User: A lone phenylalanine sits amid mostly charged residues at one site on a DUF2087 domain-containing protein from Streptomycetaceae. How does this 90-residue minibinder meet that site?

Target: MSENAATGPRAVTALFPRGRLTAIPRKTARREQVLVHLSETLFERDRDYSEREVNEALLTVHDDFSALRRHLVIGGHLSRTRDGSSYRRGK

Starting binder: LEMYKRYYRVQERKISALLKKAGGSRAMLSALRNAQNIMRELERALEEAERNGGKDEALIYYIGRLVDAATDNILEALPILDELEEAAAQ

Predicted complex (target, then binder):
């Protein structure tokens, strides 16, 4: 909790040497930390993004943008229209 | 269009690496074979899109759906690989 003045989750940033994610974690808890971090750093609330914009943002941190986008949607961090024309931060 | 061409090159290498790790797992091989089939169609669709200068929006949408489908099959293979590696560690 932020009131406890935690110096972490600096562990998640350790997965981004020089700002790039080396691999998508296979362990669910660690992967969730990455997904939360990406949603908070790459995407603003109350803004719609095209699929292209989402892909380009994810490419700034990792080559496999499609896997990251898939995880973000499944995990509820992004929501999208059924045809994939618009994305936004999830609740 | 260039983003999807980059995807194609990266995923071809990833699929090849995963095939080497599949061993005799039928479930993993099935998922990777499905991904390969989708990648072949993706290659054809990318070539057509390039010939049209990337202006055919319906084709670009279709390409995005192929990318998602290939990704889904690759992601399906990863938990199977995890199980194989865990079993080998016994």
């Amino acid at each position: 909790m932020s009131e406890n003045a935690a110096t972490g989750p600096r562990a998640v940033t350790a997965l981004f040497p020089r700002g790039r994610l080396t691999a998508i974690p296979r362990k669910t808890a660690r992967r969730e930390q990455v997904l939360v971090h990406l949603s908070e750093t790459l995407f603003e609330r109350d803004r719609d993004y095209s699929e292209r914009e989402v892909n380009e943002a994810l490419l700034t941190v990792h080559d496999d943008f499609s896997a990251l986008r898939r995880h973000l949607v499944i995990g509820g961090h992004l929501s999208r229209t059924r045809d994939g024309s618009s994305y936004r931060r999830g609740k | 269009l260039e983003m999807y061409k980059r995807y194609y090159r990266v995923q071809e290498r990833k699929i090849s690496a995963l095939l080497k790790k599949a061993g005799g797992s039928r479930a993993m091989l099935s998922a990777l074979r499905n991904a390969q089939n989708i990648m072949r169609e993706l290659e054809r669709a990318l070539e057509e899109a390039e010939r049209n200068g990337g202006k055919d929006e319906a084709l670009i949408y279709y390409i995005g759906r192929l990318v998602d489908a290939a990704t889904d099959n690759i992601l399906e293979a990863l938990p199977i690989l995890d199980e194989l590696e865990e079993a080998a560690a016994q």

Advisor: Every structure and outcome here is computed, and none is measured. On binder helix 1, Met3, Tyr4 and Tyr7 gather around that phenylalanine, target Phe65, while Arg6 and Lys14 pair with target Asp63 and Asp64. On binder helix 3, Thr71 hydrogen-bonds to target Ser66, and acidic side chains meet target Arg26, Arg69, Arg70 and Arg80. Each candidate is compared with its parent, the best design so far.

User: What does Asp68→Glu/Leu81→Phe do to the binder?

Advisor: It is predicted to be deleterious, so the parent stays. The longer Glu68 trades a salt bridge with target Arg80 for one with Arg70 and hydrogen-bonds to target Ser66. Phe81 rests against target Arg26, but binder Tyr7 and Asp72 lose some packing. Neither mutation can be blamed alone.

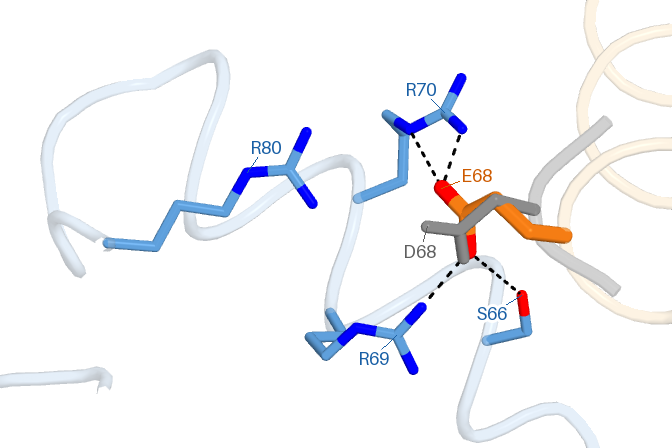
Asp68→Glu, with the old side chain gray, the new one orange, and target Ser66, Arg69, Arg70 and Arg80 blue. In every panel, a dashed line is a polar contact in that particular model; a bond that most other predictions lack is treated as absent in the text.

User: And Asp72→Asn/Leu78→Val?

Advisor: The pair is predicted to be neutral and is not kept. Asn72 replaces the salt bridge to target Arg70 with a hydrogen bond, which may compensate. Val78 gives up only a glancing contact with target Arg26.

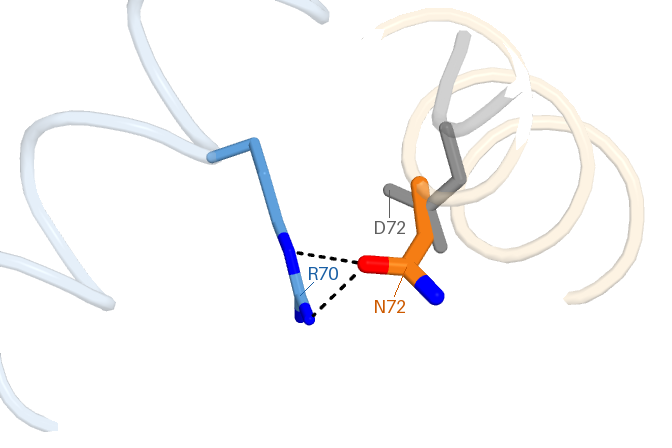
Asp72→Asn beside target Arg70.

User: What about Ala17→Glu?

Advisor: Essentially no change is predicted, and the parent stands. Neither side chain at this helix 1 position steadily touches the target.

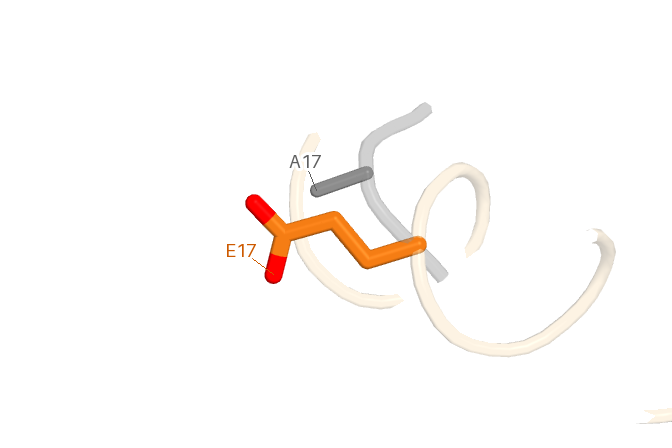
Ala17→Glu, with no target residue near enough to draw.

User: Glu85→Pro?

Advisor: The predicted effect is neutral, so Glu85 stays. Proline removes a salt bridge to target Arg26, which seems dispensable, perhaps because binder Asp82 also pairs with that arginine.

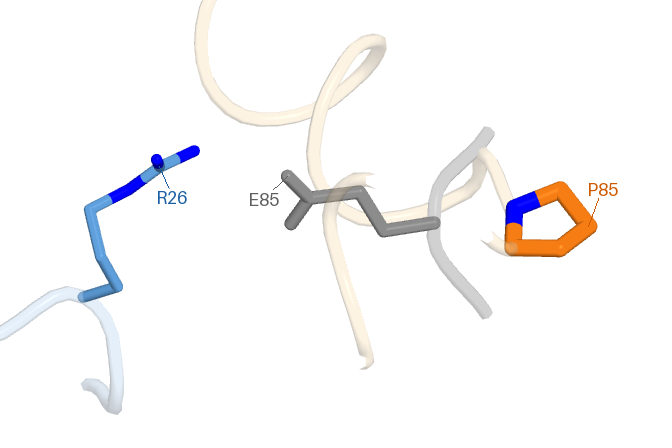
Glu85→Pro near target Arg26.

User: How does Leu81→Glu fare?

Advisor: It brings neither a predicted gain nor a loss, and is set aside. Glu81 turns a marginal contact with target Arg26 into a salt bridge, but another acid apparently adds little beside binder Asp82 and Glu85.

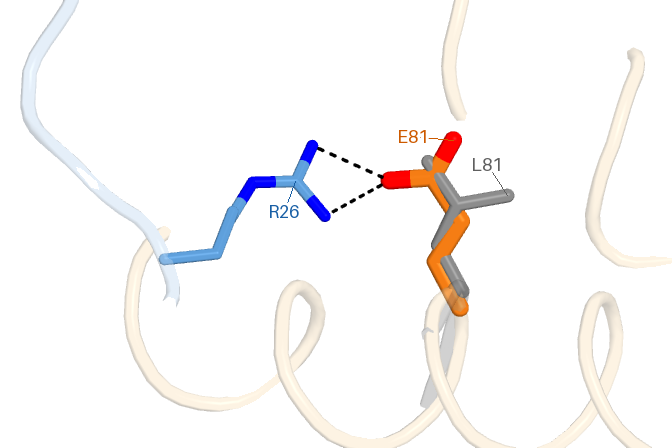
Leu81→Glu near target Arg26.

User: What happens with Tyr4→Arg/Arg65→Ser/Leu78→Gln/Glu85→Ala?

Advisor: A large predicted loss rules it out, and the binder cannot be placed reliably. In the parent, Tyr4 lies against target Phe65 and binder Arg65 pairs with target Glu51. Those contacts may matter more than positions 78 and 85, which tolerate other substitutions, but no mutation is isolated.

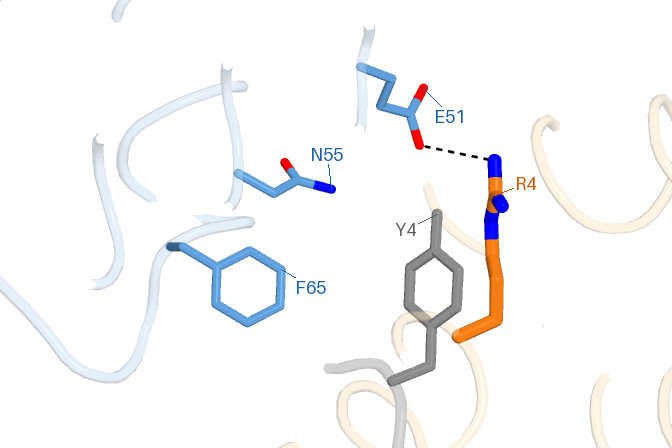
Tyr4→Arg with target Glu51, Asn55 and Phe65.

User: And Gln11→Asn?

Advisor: This is predicted to be beneficial and becomes the parent. The shorter amide loses its hydrogen bond to target Asp64. Binder Arg6 and Asp68 no longer sit near the like charges of target Arg20 and Glu51, which might help, though the local contacts do not explain the gain.

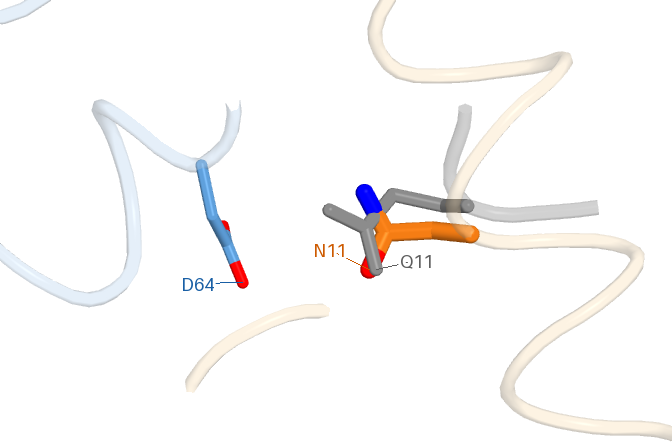
Gln11→Asn beside target Asp64.

User: What does Tyr7→Gln do?

Advisor: The predicted effect is positive, and Gln7 is carried forward. Tyrosine simply leans on target Phe65 and Ser66. Glutamine keeps that packing and hydrogen-bonds to their backbone and to target Asp64. Its amide, both donor and acceptor, probably suits the polar groups exposed where this target loop enters a helix.

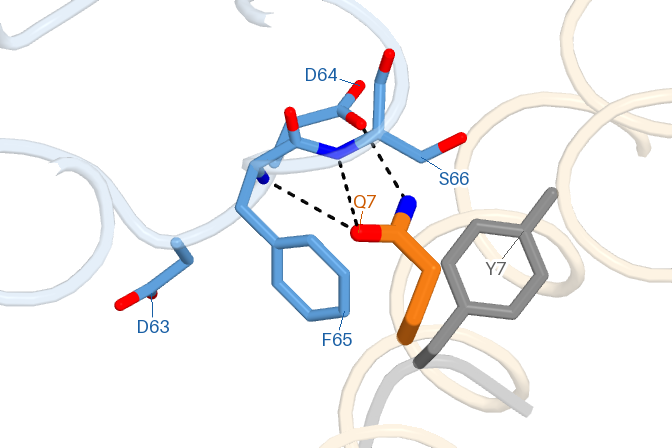
Tyr7→Gln with target Asp63, Asp64, Phe65 and Ser66.

User: How about Tyr4→Phe/Asn11→Ser/Glu12→Lys/Glu43→Arg?

Advisor: A predicted gain makes this the new parent. Phe4 retains the aromatic contact with target Phe65, while Ser11, Lys12 and helix 2's Arg43 have no lasting target partner. The contacts reveal neither the cause nor the mutation responsible.

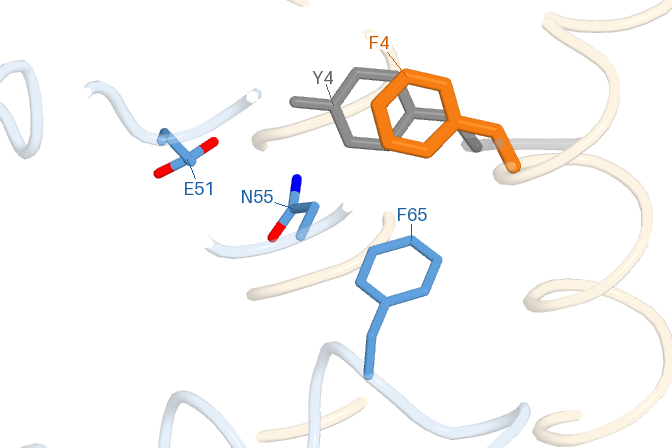
Tyr4→Phe with target Glu51, Asn55 and Phe65.

User: Gln7→Lys/Ala69→Ile/Thr71→Asn/Leu75→Asp?

Advisor: The set is predicted to be strongly deleterious and is dropped. No trustworthy complex emerges. It replaces both Gln7 and Thr71, which hydrogen-bond to target Ser66, along with Leu75, which lies against target Arg70 and His71. Disturbing both helices at once is a plausible cause.

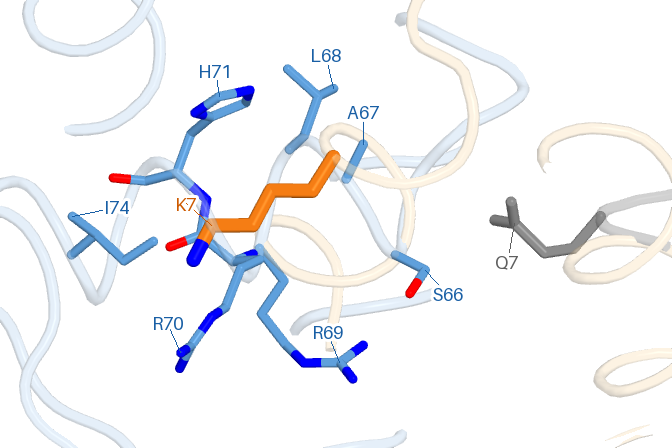
Gln7→Lys, overlaid on the parent's pose, with target residues including Ser66, Ala67, Arg70 and His71.

User: What of Gln7→Thr/Thr71→Leu/Leu78→Gln/Asp82→Val?

Advisor: The predicted effect is strongly negative, with the docking uncertain, so the parent holds. Thr7 may be too short to replace glutamine, Leu71 lacks a hydroxyl for target Ser66, and Val82 has no charge for target Arg26. Any of these could contribute.

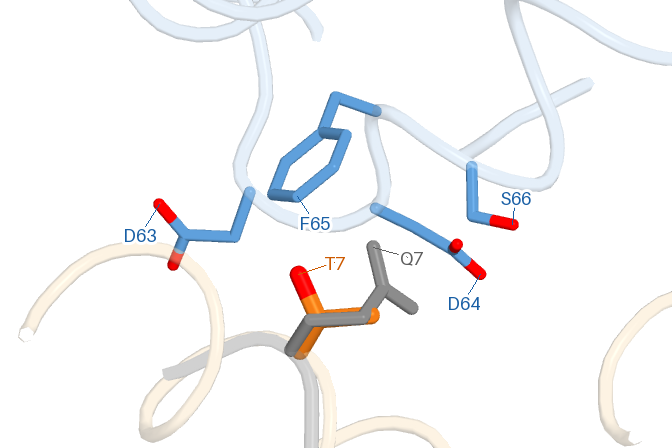
Gln7→Thr, overlaid on the parent's pose, with target Asp63, Asp64, Phe65 and Ser66.

User: And Val10→Ile/Val67→Ala?

Advisor: This gives a large predicted loss and is discarded. Ile10 still touches target Asp63 and Asp64, Ala67 loses a faint contact with target Ser66, and binder Gln7 loses its bond to the target's Phe65 backbone. Altered bulk may shift the fit, though these changes seem small for such a loss.

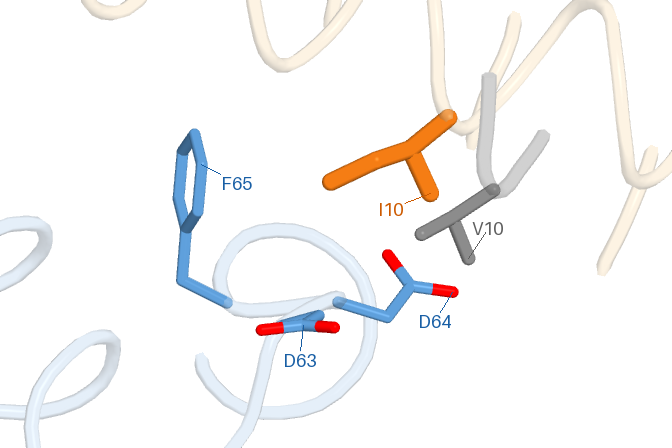
Val10→Ile with target Asp63, Asp64 and Phe65.

User: What does Gln7→Tyr do in this parent?

Advisor: The reversal is predicted to be strongly deleterious, so glutamine stays. Tyrosine still covers target Phe65 and Ser66, but the hydrogen bonds vanish, as does binder Val10's contact with target Asp64. Both directions of the swap suggest that packing alone serves this position less well.

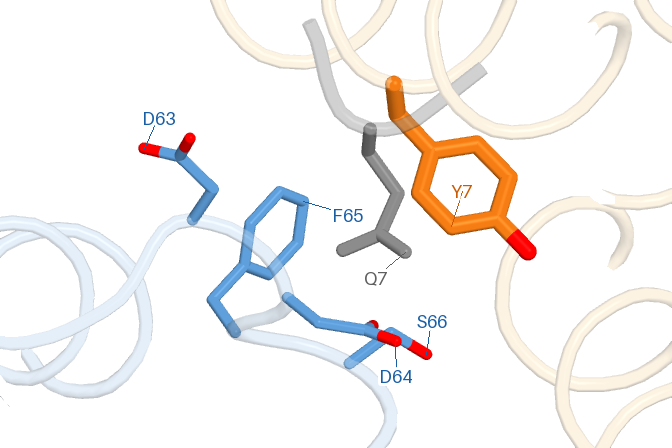
Gln7→Tyr with target Asp63, Asp64, Phe65 and Ser66.

User: How does Asp68→Glu/Leu75→Glu fare?

Advisor: Its predicted effect is positive, and both mutations enter the parent. Glu68 gives up a hydrogen bond to target Ser66 but bridges target Arg80 as well as Arg69. Glu75 stays against target Arg70 and hydrogen-bonds to target His71, plausibly suiting this basic patch better than leucine. Glu68 also appears in the predicted loss with Phe81, so its own contribution is unresolved.

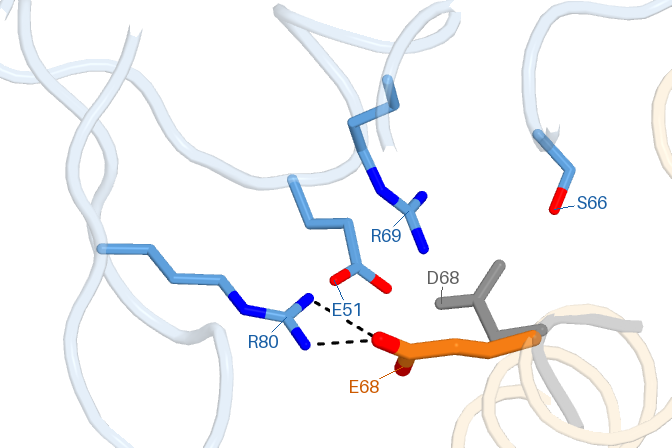
Asp68→Glu with target Glu51, Ser66, Arg69 and Arg80.

User: Tyr61→Arg/Arg65→His/Val67→Tyr/Glu75→Ser?

Advisor: The predicted loss is large, and the parent is retained. With no dependable model of the complex, the cause is uncertain. The parent's links from Tyr61 to the target's Asp83 backbone, Arg65 to target Glu51 and Glu75 to target His71 are all at risk.

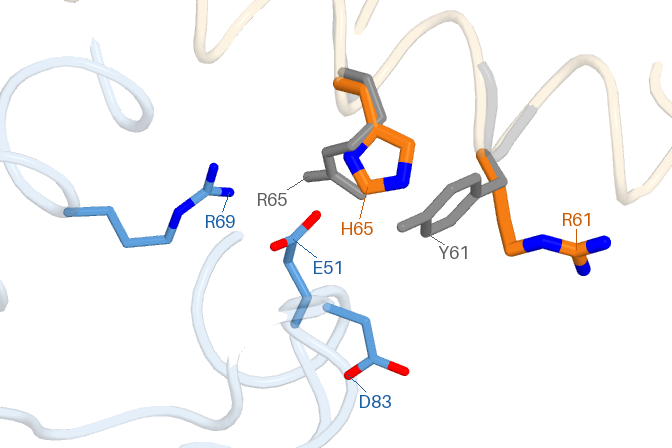
Tyr61→Arg/Arg65→His, overlaid on the parent's pose, with target Glu51, Arg69 and Asp83.

User: What about Asp82→Gln?

Advisor: It is predicted to be strongly deleterious and is rejected. The binder's placement becomes unclear. Neutral glutamine cannot reproduce the salt bridge to target Arg26, suggesting that this pairing anchors the far end of helix 3.

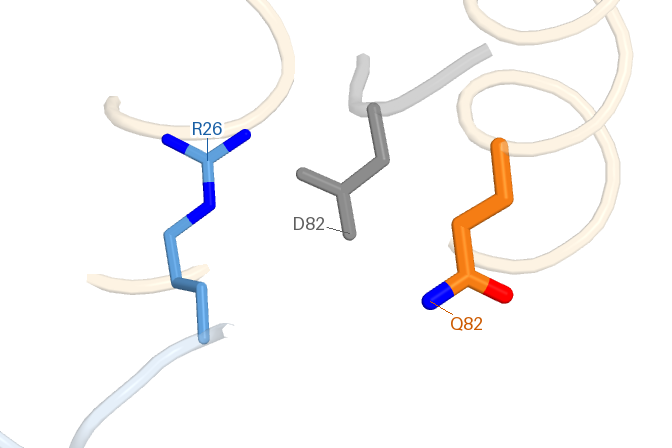
Asp82→Gln, overlaid on the parent's pose, with target Arg26.

User: And Glu75→Lys/Asp82→Asn?

Advisor: A strongly negative predicted effect leaves the parent in place, and no convincing arrangement is found. Lys75 would bring positive charge toward target Arg70, while Asn82 removes an acid facing target Arg26. Either could be responsible.

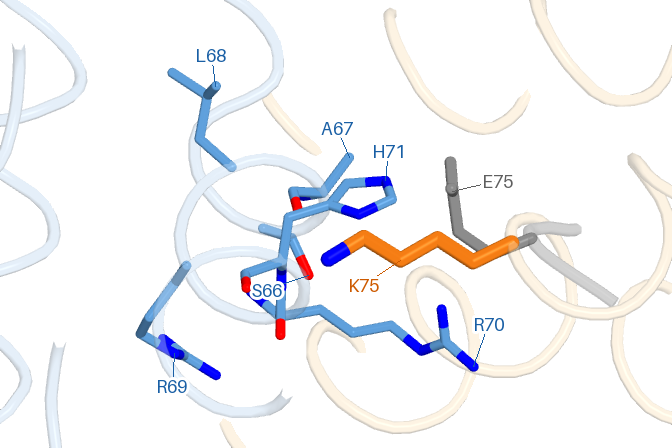
Glu75→Lys, overlaid on the parent's pose, with target Ser66 through His71.

User: What does Arg6→Met/Tyr61→Leu do?

Advisor: It brings a large predicted loss and is not adopted. The binding geometry is unresolved, but methionine cannot replace Arg6's salt bridge to target Asp63, and leucine lacks a hydroxyl to offer the target's Asp83 backbone. Both changes may count.

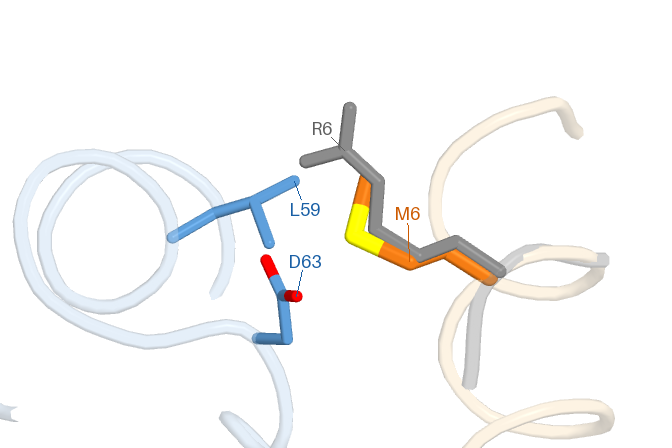
Arg6→Met, overlaid on the parent's pose, with target Leu59 and Asp63.

User: Which design is best overall?

Advisor: The one carrying Tyr4→Phe/Tyr7→Gln/Gln11→Ser/Glu12→Lys/Glu43→Arg/Asp68→Glu/Leu75→Glu shows a large predicted gain over the start, with a confidently modelled interface.

Final binder: LEMFKRQYRVSKRKISALLKKAGGSRAMLSALRNAQNIMRELRRALEEAERNGGKDEALIYYIGRLVEAATDNIEEALPILDELEEAAAQ

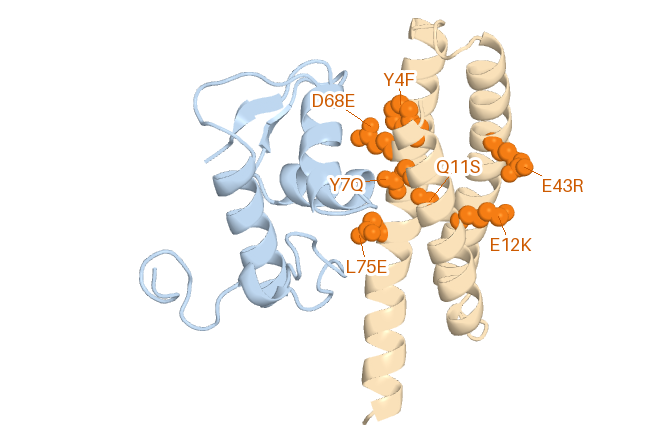
The final complex, with the target pale blue, the binder pale orange and side chains that differ from the start as orange spheres.

User: So what does this target want from a binder?

Advisor: On helix 1, the predictions favor glutamine at position 7, hydrogen-bonding to target Asp64 and the backbone of target Phe65 and Ser66. Around it, the best design has hydrophobic Met3 and Phe4 against target Phe65, with compact Val10 and basic Arg6 and Lys14 at the target's Asp63 and Asp64.

On helix 3, they favor acids facing the target's arginines, most clearly Asp82 opposite target Arg26, and Glu68 with Glu75 as a pair. Support for the hydroxyls of binder Tyr61 and Thr71, the charge of Arg65 and the size of Val67 comes only from combined mutations. Binder positions 17, 72, 78, 81 and 85 allow some variation.

The predictions argue against tyrosine at position 7, neutral residues at 82, resizing Val10 and Val67 together, and replacing several polar contacts at once.